# Fitting an antibody to a peptidoglycan binding-like domain

How does an antibody grip a surface that is part oily, part polar and part charged? That is the problem posed by this peptidoglycan binding-like domain-containing protein from Streptomycetaceae, where aromatic and polar side chains on helices lie beside a loop bearing acidic residues.

Target: MRQKAKSALRGATVAFGAALLVAAGTASASAKVGAPYIRYGNSGFNVQCVQYALNHWNSVQGGGSSHLISVDGQFGNNTLTEVKRYQSAFGLDPDGVVGPATGGRMYWAWIAGDTDGPACYQVMPTQS

Starting antibody Fv: VH: EVQLVESGGGLVQPGGSLRLSCAASEFTVSRSSMSWVRQAPGKGLEWVSVIYKDGITVYADSVKGRFTISRDSSKNTLYLQMNSLRAEDTAVYYCARGIRRDTLEYWGQGTLVTVSS VL: DIQMTQPPSPLFASVGDRVTITCRASQSISNYLAWYQQKPGKAPKLLIYKASSLQSGVPSRFSGSGSETEFTLTISSLQPDDFATYYCQQVMSFNSTFGQGTKVEIK

Predicted starting complex, target first:
């Protein structure tokens, strides 16, 4: 079981990350319309949610380990750089501000990223 | 039954390094969030670090830059590399498995780290 | 970081008493709060998750309530096995934090 579960988990994790299996993320996850935009100089849990999503993206698709940032809840230069990279990679305006378009895409990182009902959906700006 | 067994604690001088291990049984460490929590003698609990299933790590401010959480799936073991140790790092270190929004359902017995001249 | 505050220890009580232990957060944590029991020389034990959900195997005399910033652990009829230290933990942020603990001692 341990060996087989490890192999199955690795394969499922890759398919999860690469395929973005939307159906797996359908439970009570509901974007919060009207949440404040998240930008340079902000701090708190909503910034941690952005940082987590950026690290998840970089771990599975983006620039790799050299782009991982601290999940410290401080929106500084490193976070700004990675938000702009994220926005560019997904065809968004690379303004470094997490609004509904950026936040809506980041939402799926927490749903796919192994948290049992992440609070991030309560604080992230998303599209209605 | 889920079991977590910490090891690697001991006496170390300030500025020194130590690596803690947490061997897991009855579950795969890479399929759960795993945390380190410490307790200084006579004091309360202090969360130290977490690693999630996808490998993302988070650290308490008091250890950031000095401690590194990691895991080895082939050995089913969680690690805490502790560098630049200070007297205030003296504590019993517990590893714990996070379930349901990082609540810590399963805990090891702890291993004592003493940082003293 | 989100600060979790518990009243100073100890809290003295007798077997059979209704015991309440409070925990306050420095900012809203919704219901992302857990309660733990710890006895000397032992690892903590999870009692309550999501502020009010009873962990499997925990006696029904334990209950949790509250949301946002103020939370309560209640022991409806204290038993000899319940003399221990109780910690709250916020699990809203990734940098989770514990209260300093409340020790329940025999009167």
């Amino acid at each position: 079981m341990r060996q087989k579960a490890k192999s199955a988990l690795r394969g499922a994790t890759v398919a999860f990350g690469a395929a973005l299996l939307v159906a797996a993320g359908t439970a009570s996850a509901s974007a919060k319309v009207g949440a404040p935009y998240i930008r340079y100089g902000n701090s708190g849990f909503n910034v941690q949610c952005v940082q987590y999503a950026l690290n998840h993206w970089n771990s599975v698709q983006g620039g790799g380990s050299s782009h991982l940032i601290s999940v410290d809840g401080q929106f500084g230069n490193n976070t700004l750089t990675e938000v702009k990279r994220y926005q560019s990679a997904f065809g968004l305006d690379p303004d470094g501000v997490v609004g509904p378009a950026t936040g809506g895409r980041m939402y799926w990182a927490w749903i796919a990223g192994d948290t049992d009902g992440p609070a991030c959906y309560q604080v992230m700006p998303t599209q209605s | 039954e889920v079991q977590l067994v910490e090891s690697g604690g001991g006496l170390v001088q300030p500025g020194g390094s130590l690596r803690l291990s947490c061997a897991a049984s009855e579950f795969t460490v890479s399929r759960s969030s795993m945390s380190w929590v410490r307790q200084a003698p006579g004091k309360g609990l202090e969360w130290v670090s977490v690693i999630y299933k996808d490998g993302i790590t988070v650290y308490a401010d008091s250890v950031k830059g000095r401690f590194t959480i990691s895991r080895d799936s082939s050995k089913n073991t969680l690690y805490l590399q502790m560098n630049s140790l200070r007297a205030e790092d003296t504590a019993v270190y517990y590893c714990a498995r996070g379930i349901r929004r990082d609540t810590l359902e399963y805990w090891g017995q702890g291993t004592l780290v003493t940082v003293s001249s | 970081d989100i600060q979790m505050t518990q009243p100073p220890s100890p809290l003295f009580a007798s077997v059979g008493d209704r015991v309440t232990i409070t925990c306050r957060a420095s900012q809203s944590i919704s219901n992302y709060l857990a309660w733990y029991q710890q006895k000397p020389g032992k690892a903590p034990k999870l009692l309550i998750y999501k502020a009010s959900s009873l962990q499997s195997g925990v006696p029904s005399r334990f209950s949790g309530s509250g949301s946002e910033t103020e939370f309560t652990l209640t022991i409806s009829s204290l038993q000899p096995d319940d003399f221990a230290t109780y910690y709250c933990q916020q699990v809203m942020s990734f940098n989770s934090t514990f209260g300093q603990g409340t020790k329940v001692e025999i009167k």

Every structure and binding effect here is a model's prediction, not an experimental finding. Residues are numbered sequentially along each chain, rather than by an antibody scheme. Each mutant is built on, and compared with, the best design so far: the working design.

## 1. Heavy-chain 28 and 52, light-chain 93

The heavy-chain mutations are T to V at position 28, which has no lasting target contact, and Y to I at position 52, whose ring rests against the target's own Y52. Light-chain position 93, against target F45, goes from S to R. Might this mutant be expected to bind more poorly?

Result: Yes, far poorer binding is predicted. No reliable pose emerges. Losing an aromatic contact or placing a charge beside F45 could each be costly.

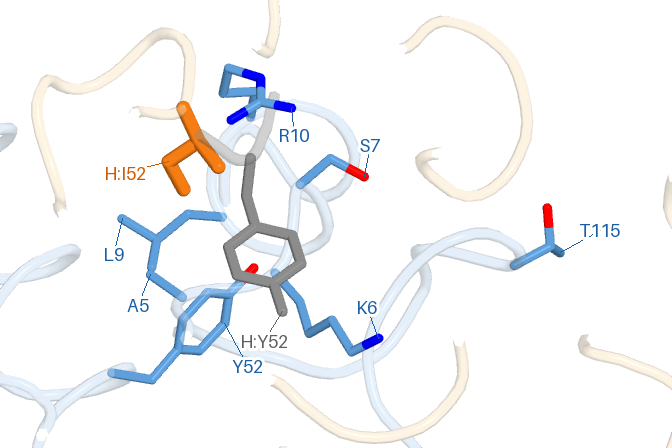
Heavy-chain Y to I at position 52 near target Y52 and T115, with the old side chain gray, the new one orange and target residues blue. Only one of the repeated predictions is pictured each time, with dashes for its possible hydrogen bonds; the text goes by what most predictions agree on, which may be fewer bonds.

## 2. Heavy-chain 101, light-chain 32 and 95

Heavy-chain R to Y at position 101 replaces a residue grazing target D116, G117 and A119. The light-chain mutations are Y to R at position 32, which lies against target A119, and N to F at position 95, which hydrogen-bonds to target Q48. The verdict?

Result: Detrimental, in the prediction. The pose is uncertain, but phenylalanine's side chain cannot supply asparagine's hydrogen bond, which may contribute.

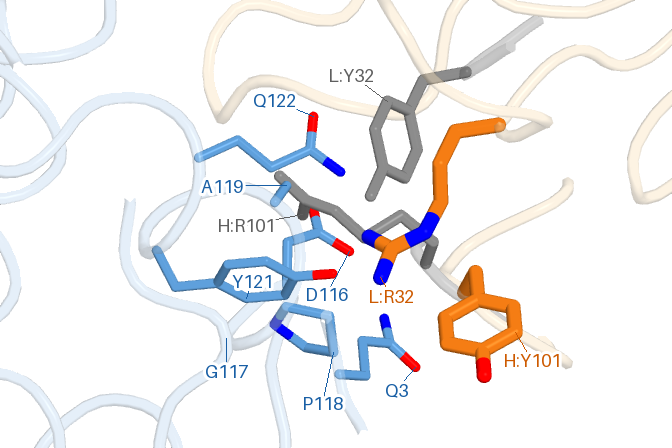
Light-chain Y to R at position 32 and heavy-chain R to Y at position 101, near target D116, A119 and Y121.

## 3. Heavy-chain 28 and 56, light-chain 94

The heavy-chain mutations are T to I at noncontacting position 28 and I to V at position 56, which touches target Y52 and N55. Light-chain F to Y at position 94 alters a ring nestled among target F45, Q48, C49, Y52 and C120. What's the binding verdict?

Result: Unfavorable, with much weaker binding predicted. The antibody finds no dependable placement. Perhaps that largely nonpolar pocket has no room for an added hydroxyl.

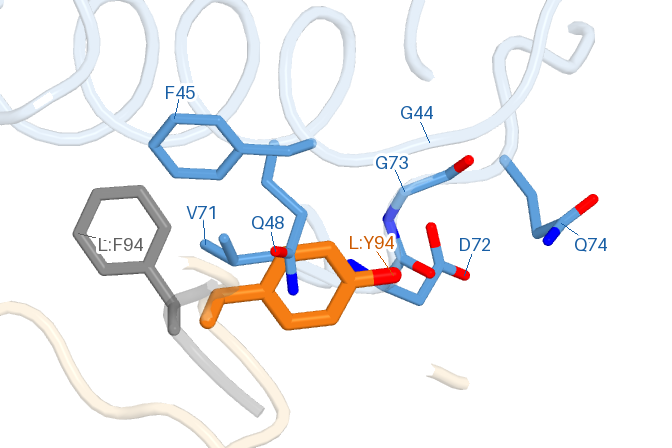
Light-chain F to Y at position 94, overlaid on the earlier pose near target F45, Q48 and V71.

## 4. Heavy-chain 52 and 101, light-chain 94

Heavy-chain Y to R at position 52 removes the ring against target Y52, and R to Y at position 101 changes the light contact with the acidic loop. Light-chain position 94, in the pocket, goes from F to H. Should we expect poorer binding?

Result: Yes, the predicted loss is large. With no trustworthy pose, we can only infer that two nonpolar contacts suffer from more polar replacements.

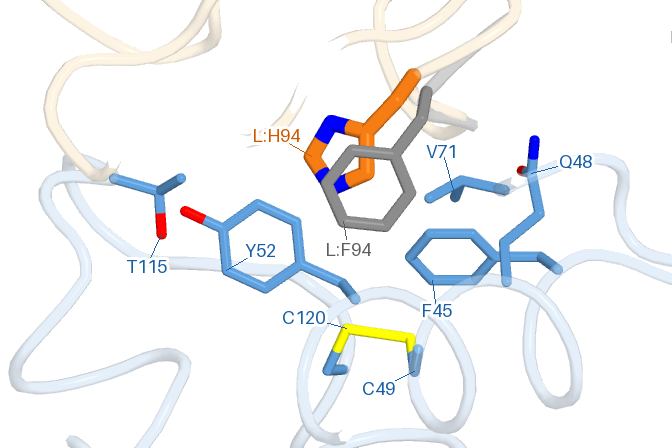
Light-chain F to H at position 94, overlaid on the earlier pose near target F45, C49, Y52 and C120.

## 5. Heavy-chain 101, light-chain 32 and 95

Heavy-chain position 101, skimming the acidic loop, goes from R to T. The light-chain mutations are Y to N at position 32, against target A119, and N to L at position 95, the partner of target Q48. Verdict on the trio?

Result: Strongly detrimental, as modelled. The binding geometry is unresolved. Giving up both a ring and a hydrogen-bonding amide is a plausible cause.

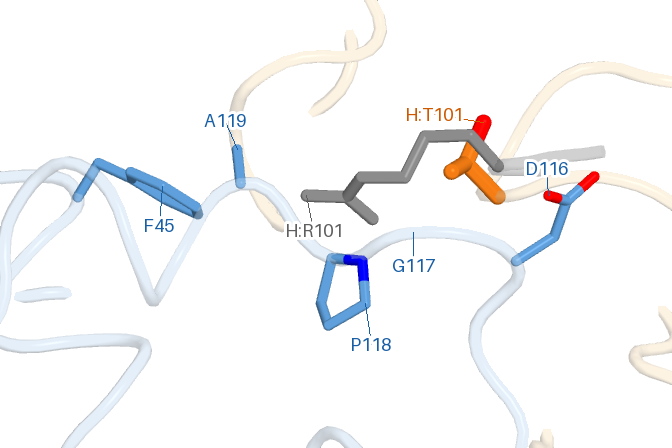
Heavy-chain R to T at position 101, overlaid on the earlier pose near target D116, G117 and A119.

## 6. Heavy-chain 30

The sole mutation is S to W at heavy-chain position 30, where serine makes no persistent target contact. What's the verdict on binding?

Result: Indifferent, with no real change predicted, so serine stays. Tryptophan also fails to engage the target, and its bulk apparently earns nothing.

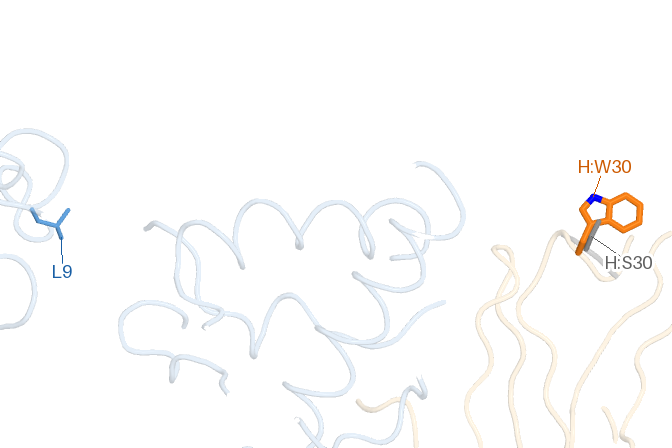
Heavy-chain S to W at position 30, shown with target L9.

## 7. Heavy-chain 53 and 57, light-chain 94

Heavy-chain K to R at position 53 changes a residue salt-bridged to target D114, and T to A at position 57 trims one brushing target V71. Light-chain position 94, the pocket ring, goes from F to A. Might binding be poorer?

Result: Yes, far poorer binding is expected. No convincing pose forms. Arginine preserves the charge, so an emptied pocket is the likelier culprit.

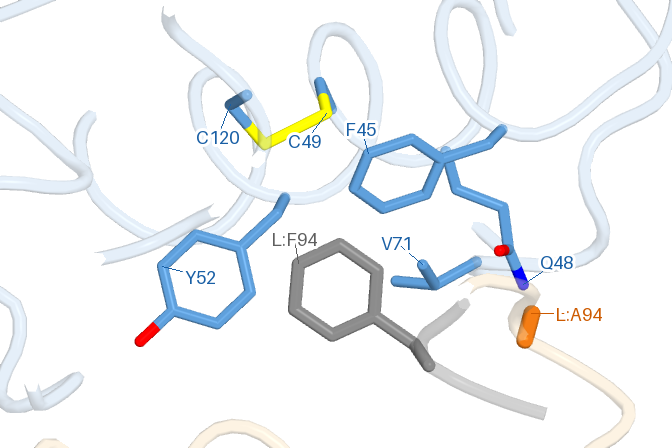
Light-chain F to A at position 94, overlaid on the earlier pose near target F45, Q48, C49 and Y52.

## 8. Heavy-chain 101

Here R to N at heavy-chain position 101 comes alone, replacing that glancing contact with target D116, G117 and A119. The verdict?

Result: Neutral in the model, so arginine stays. The pose shifts, N101 forms a backbone-to-backbone hydrogen bond with target D116, and light-chain Y32 gains a bond to target Y121. New hydrogen bonds evidently need not bring a net gain.

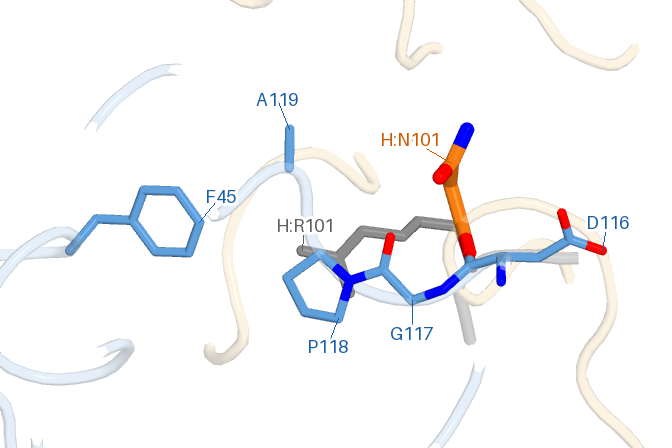
Heavy-chain R to N at position 101, near target D116, G117 and A119.

## 9. Light-chain 93

S to T at light-chain position 93 adds a methyl group to a residue touching target F45. What's the binding verdict?

Result: Favorable, with stronger binding predicted, and this becomes the working design. Threonine keeps the F45 contact, the pose shifts, and light-chain Y32 bonds to target Y121. That bond also appears in the neutral mutant 8, so a snugger fit against F45 may be the better explanation.

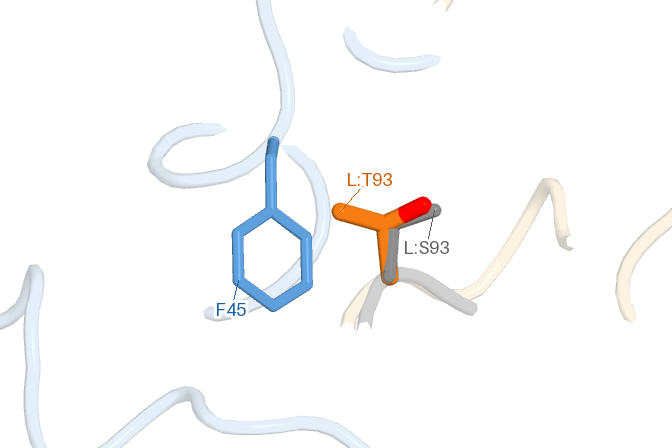
Light-chain S to T at position 93 beside target F45, with the old binder overlaid on the new pose.

## 10. Heavy-chain 56, 99 and 100

The heavy-chain mutations are I to V at position 56, now against target Y52, N55 and H56; I to T at position 99, without steady contact; and R to D at position 100, which grazes target D116. Might this mutant bind more poorly?

Result: No, it should bind far better by prediction, and all three mutations enter the working design. The pose shifts, V56 keeps the same neighbors, and neither T99 nor D100 holds on to the target. These contacts don't explain the gain, and no single mutation can claim it.

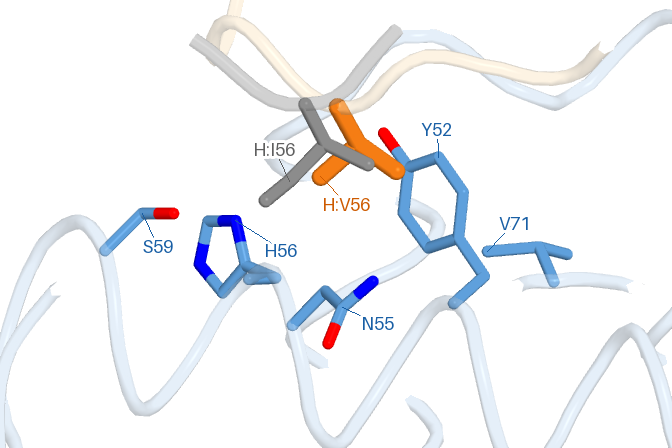
Heavy-chain I to V at position 56, near target Y52, N55 and H56.

## 11. Heavy-chain 52, light-chain 91 and 94

Heavy-chain Y to W at position 52 enlarges a ring now touching target Y52, T115 and P118. The light-chain mutations are V to F at position 91, skimming target G117 and P118, and F to I at position 94, whose pocket now includes P118. Verdict?

Result: Heavily detrimental, as computed. The model cannot settle on a pose. All three replacements are hydrophobic, suggesting that shape matters too.

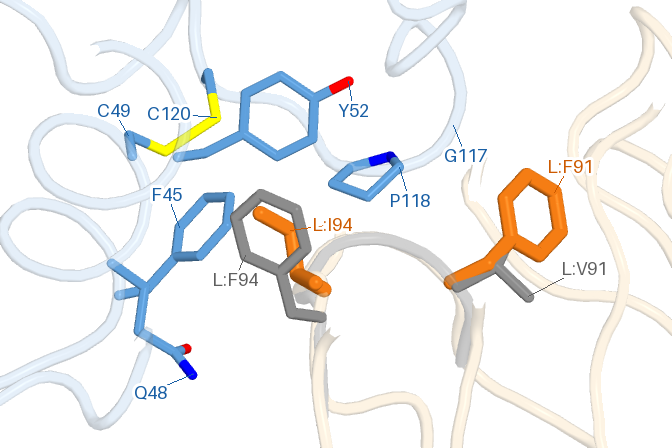
Light-chain F to I at position 94 and V to F at position 91, overlaid on the earlier pose near target F45, Y52 and P118.

## 12. Heavy-chain 101, light-chain 30 and 32

Heavy-chain position 101, brushing target D116 and G117, goes from R to L. The light-chain mutations are S to I at position 30, just reaching target Q122, and Y to F at position 32, which touches target A119 and bonds to Y121. How does binding fare?

Result: Unfavorably, with much weaker binding predicted. In a different pose, L101 loses contact, I30 rests on Q122, and F32 keeps A119 but lacks the Y121 bond. The missing hydroxyl may contribute.

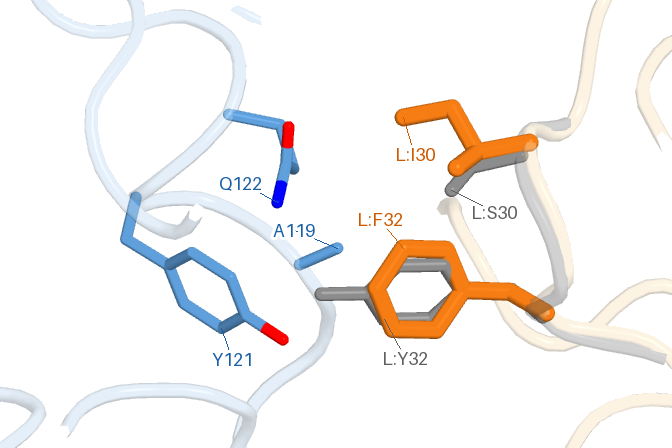
Light-chain Y to F at position 32 and S to I at position 30, near target A119, Y121 and Q122, with the old binder overlaid on the new pose.

## 13. Light-chain 30, 92 and 94

The light-chain mutations are S to D at position 30, near target Q122; M to V at position 92, which touches target A119 and bonds to it backbone to backbone; and F to G at position 94, in the pocket. Is poorer binding expected?

Result: Yes, the prediction is far poorer. No credible pose remains. Glycine probably leaves the pocket vacant and loosens the loop.

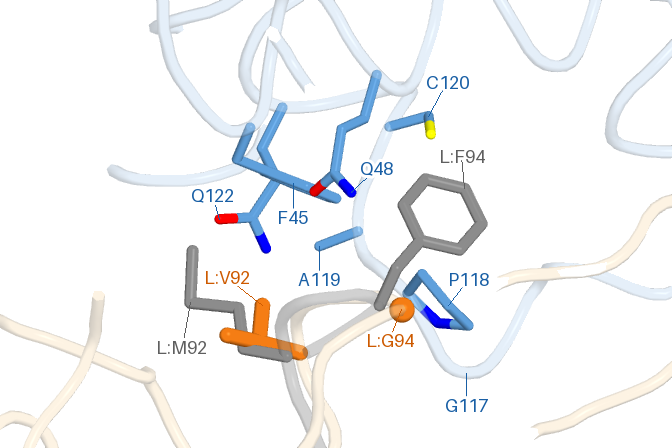
Light-chain F to G at position 94 and M to V at position 92, overlaid on the earlier pose near target F45, A119 and C120.

## 14. Light-chain 32, 93 and 94

The light-chain mutations are Y to Q at position 32, partner to target A119 and Y121; T to L at position 93, against target F45; and F to N at pocket position 94. The verdict?

Result: Severely detrimental, the model predicts. The pose is again undetermined, plausibly because two contacting rings give way to polar amides.

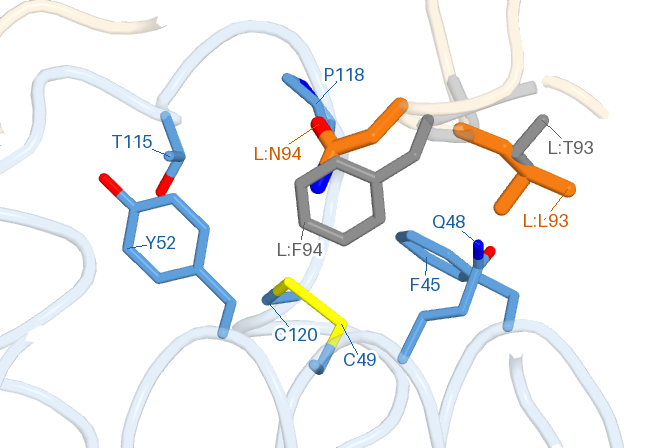
Light-chain F to N at position 94 and T to L at position 93, overlaid on the earlier pose near target F45, Y52 and C120.

## What this target wants

The best design overall is mutant 10, carrying light-chain T93 and heavy-chain V56, T99 and D100. It is predicted to bind far better than the start, with a confidently modelled interface.

Final sequence: VH: EVQLVESGGGLVQPGGSLRLSCAASEFTVSRSSMSWVRQAPGKGLEWVSVIYKDGVTVYADSVKGRFTISRDSSKNTLYLQMNSLRAEDTAVYYCARGTDRDTLEYWGQGTLVTVSS VL: DIQMTQPPSPLFASVGDRVTITCRASQSISNYLAWYQQKPGKAPKLLIYKASSLQSGVPSRFSGSGSETEFTLTISSLQPDDFATYYCQQVMTFNSTFGQGTKVEIK

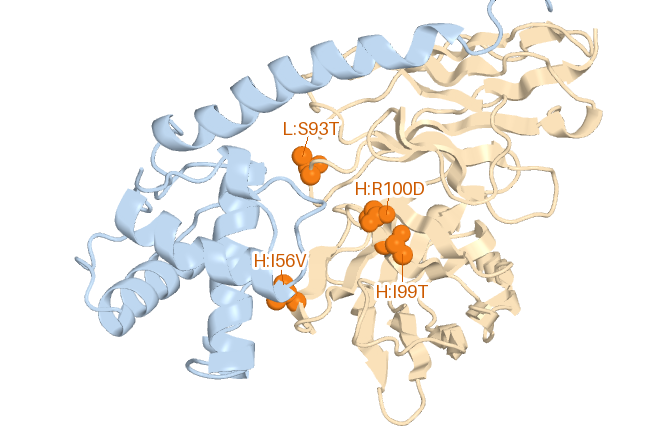
The final complex, with the target pale blue, the binder pale orange and side chains that differ from the start as orange spheres.

The predictions favor a light-chain anchor: phenylalanine at 94 in the pocket around target F45, Y52 and C120, flanked by small threonine at 93 against F45 and asparagine at 95 bonding to Q48. Light-chain M92 and Y32 hold target A119, with the tyrosine also bonding to Y121.

On the heavy-chain side, they favor tyrosine at 52, compact nonpolar valines at 56 and 58 against target Y52 and V71 respectively, lysine at 53 beside target D114, and aspartate at 54 bonding to target Y52 and H56. Heavy-chain V56, T99 and D100 are supported only as a set.

Avoid replacing light-chain F94, light-chain Y32 or heavy-chain Y52. Every mutant that does so is predicted to bind worse, although each carries other mutations too, so the blame cannot be pinned on one residue.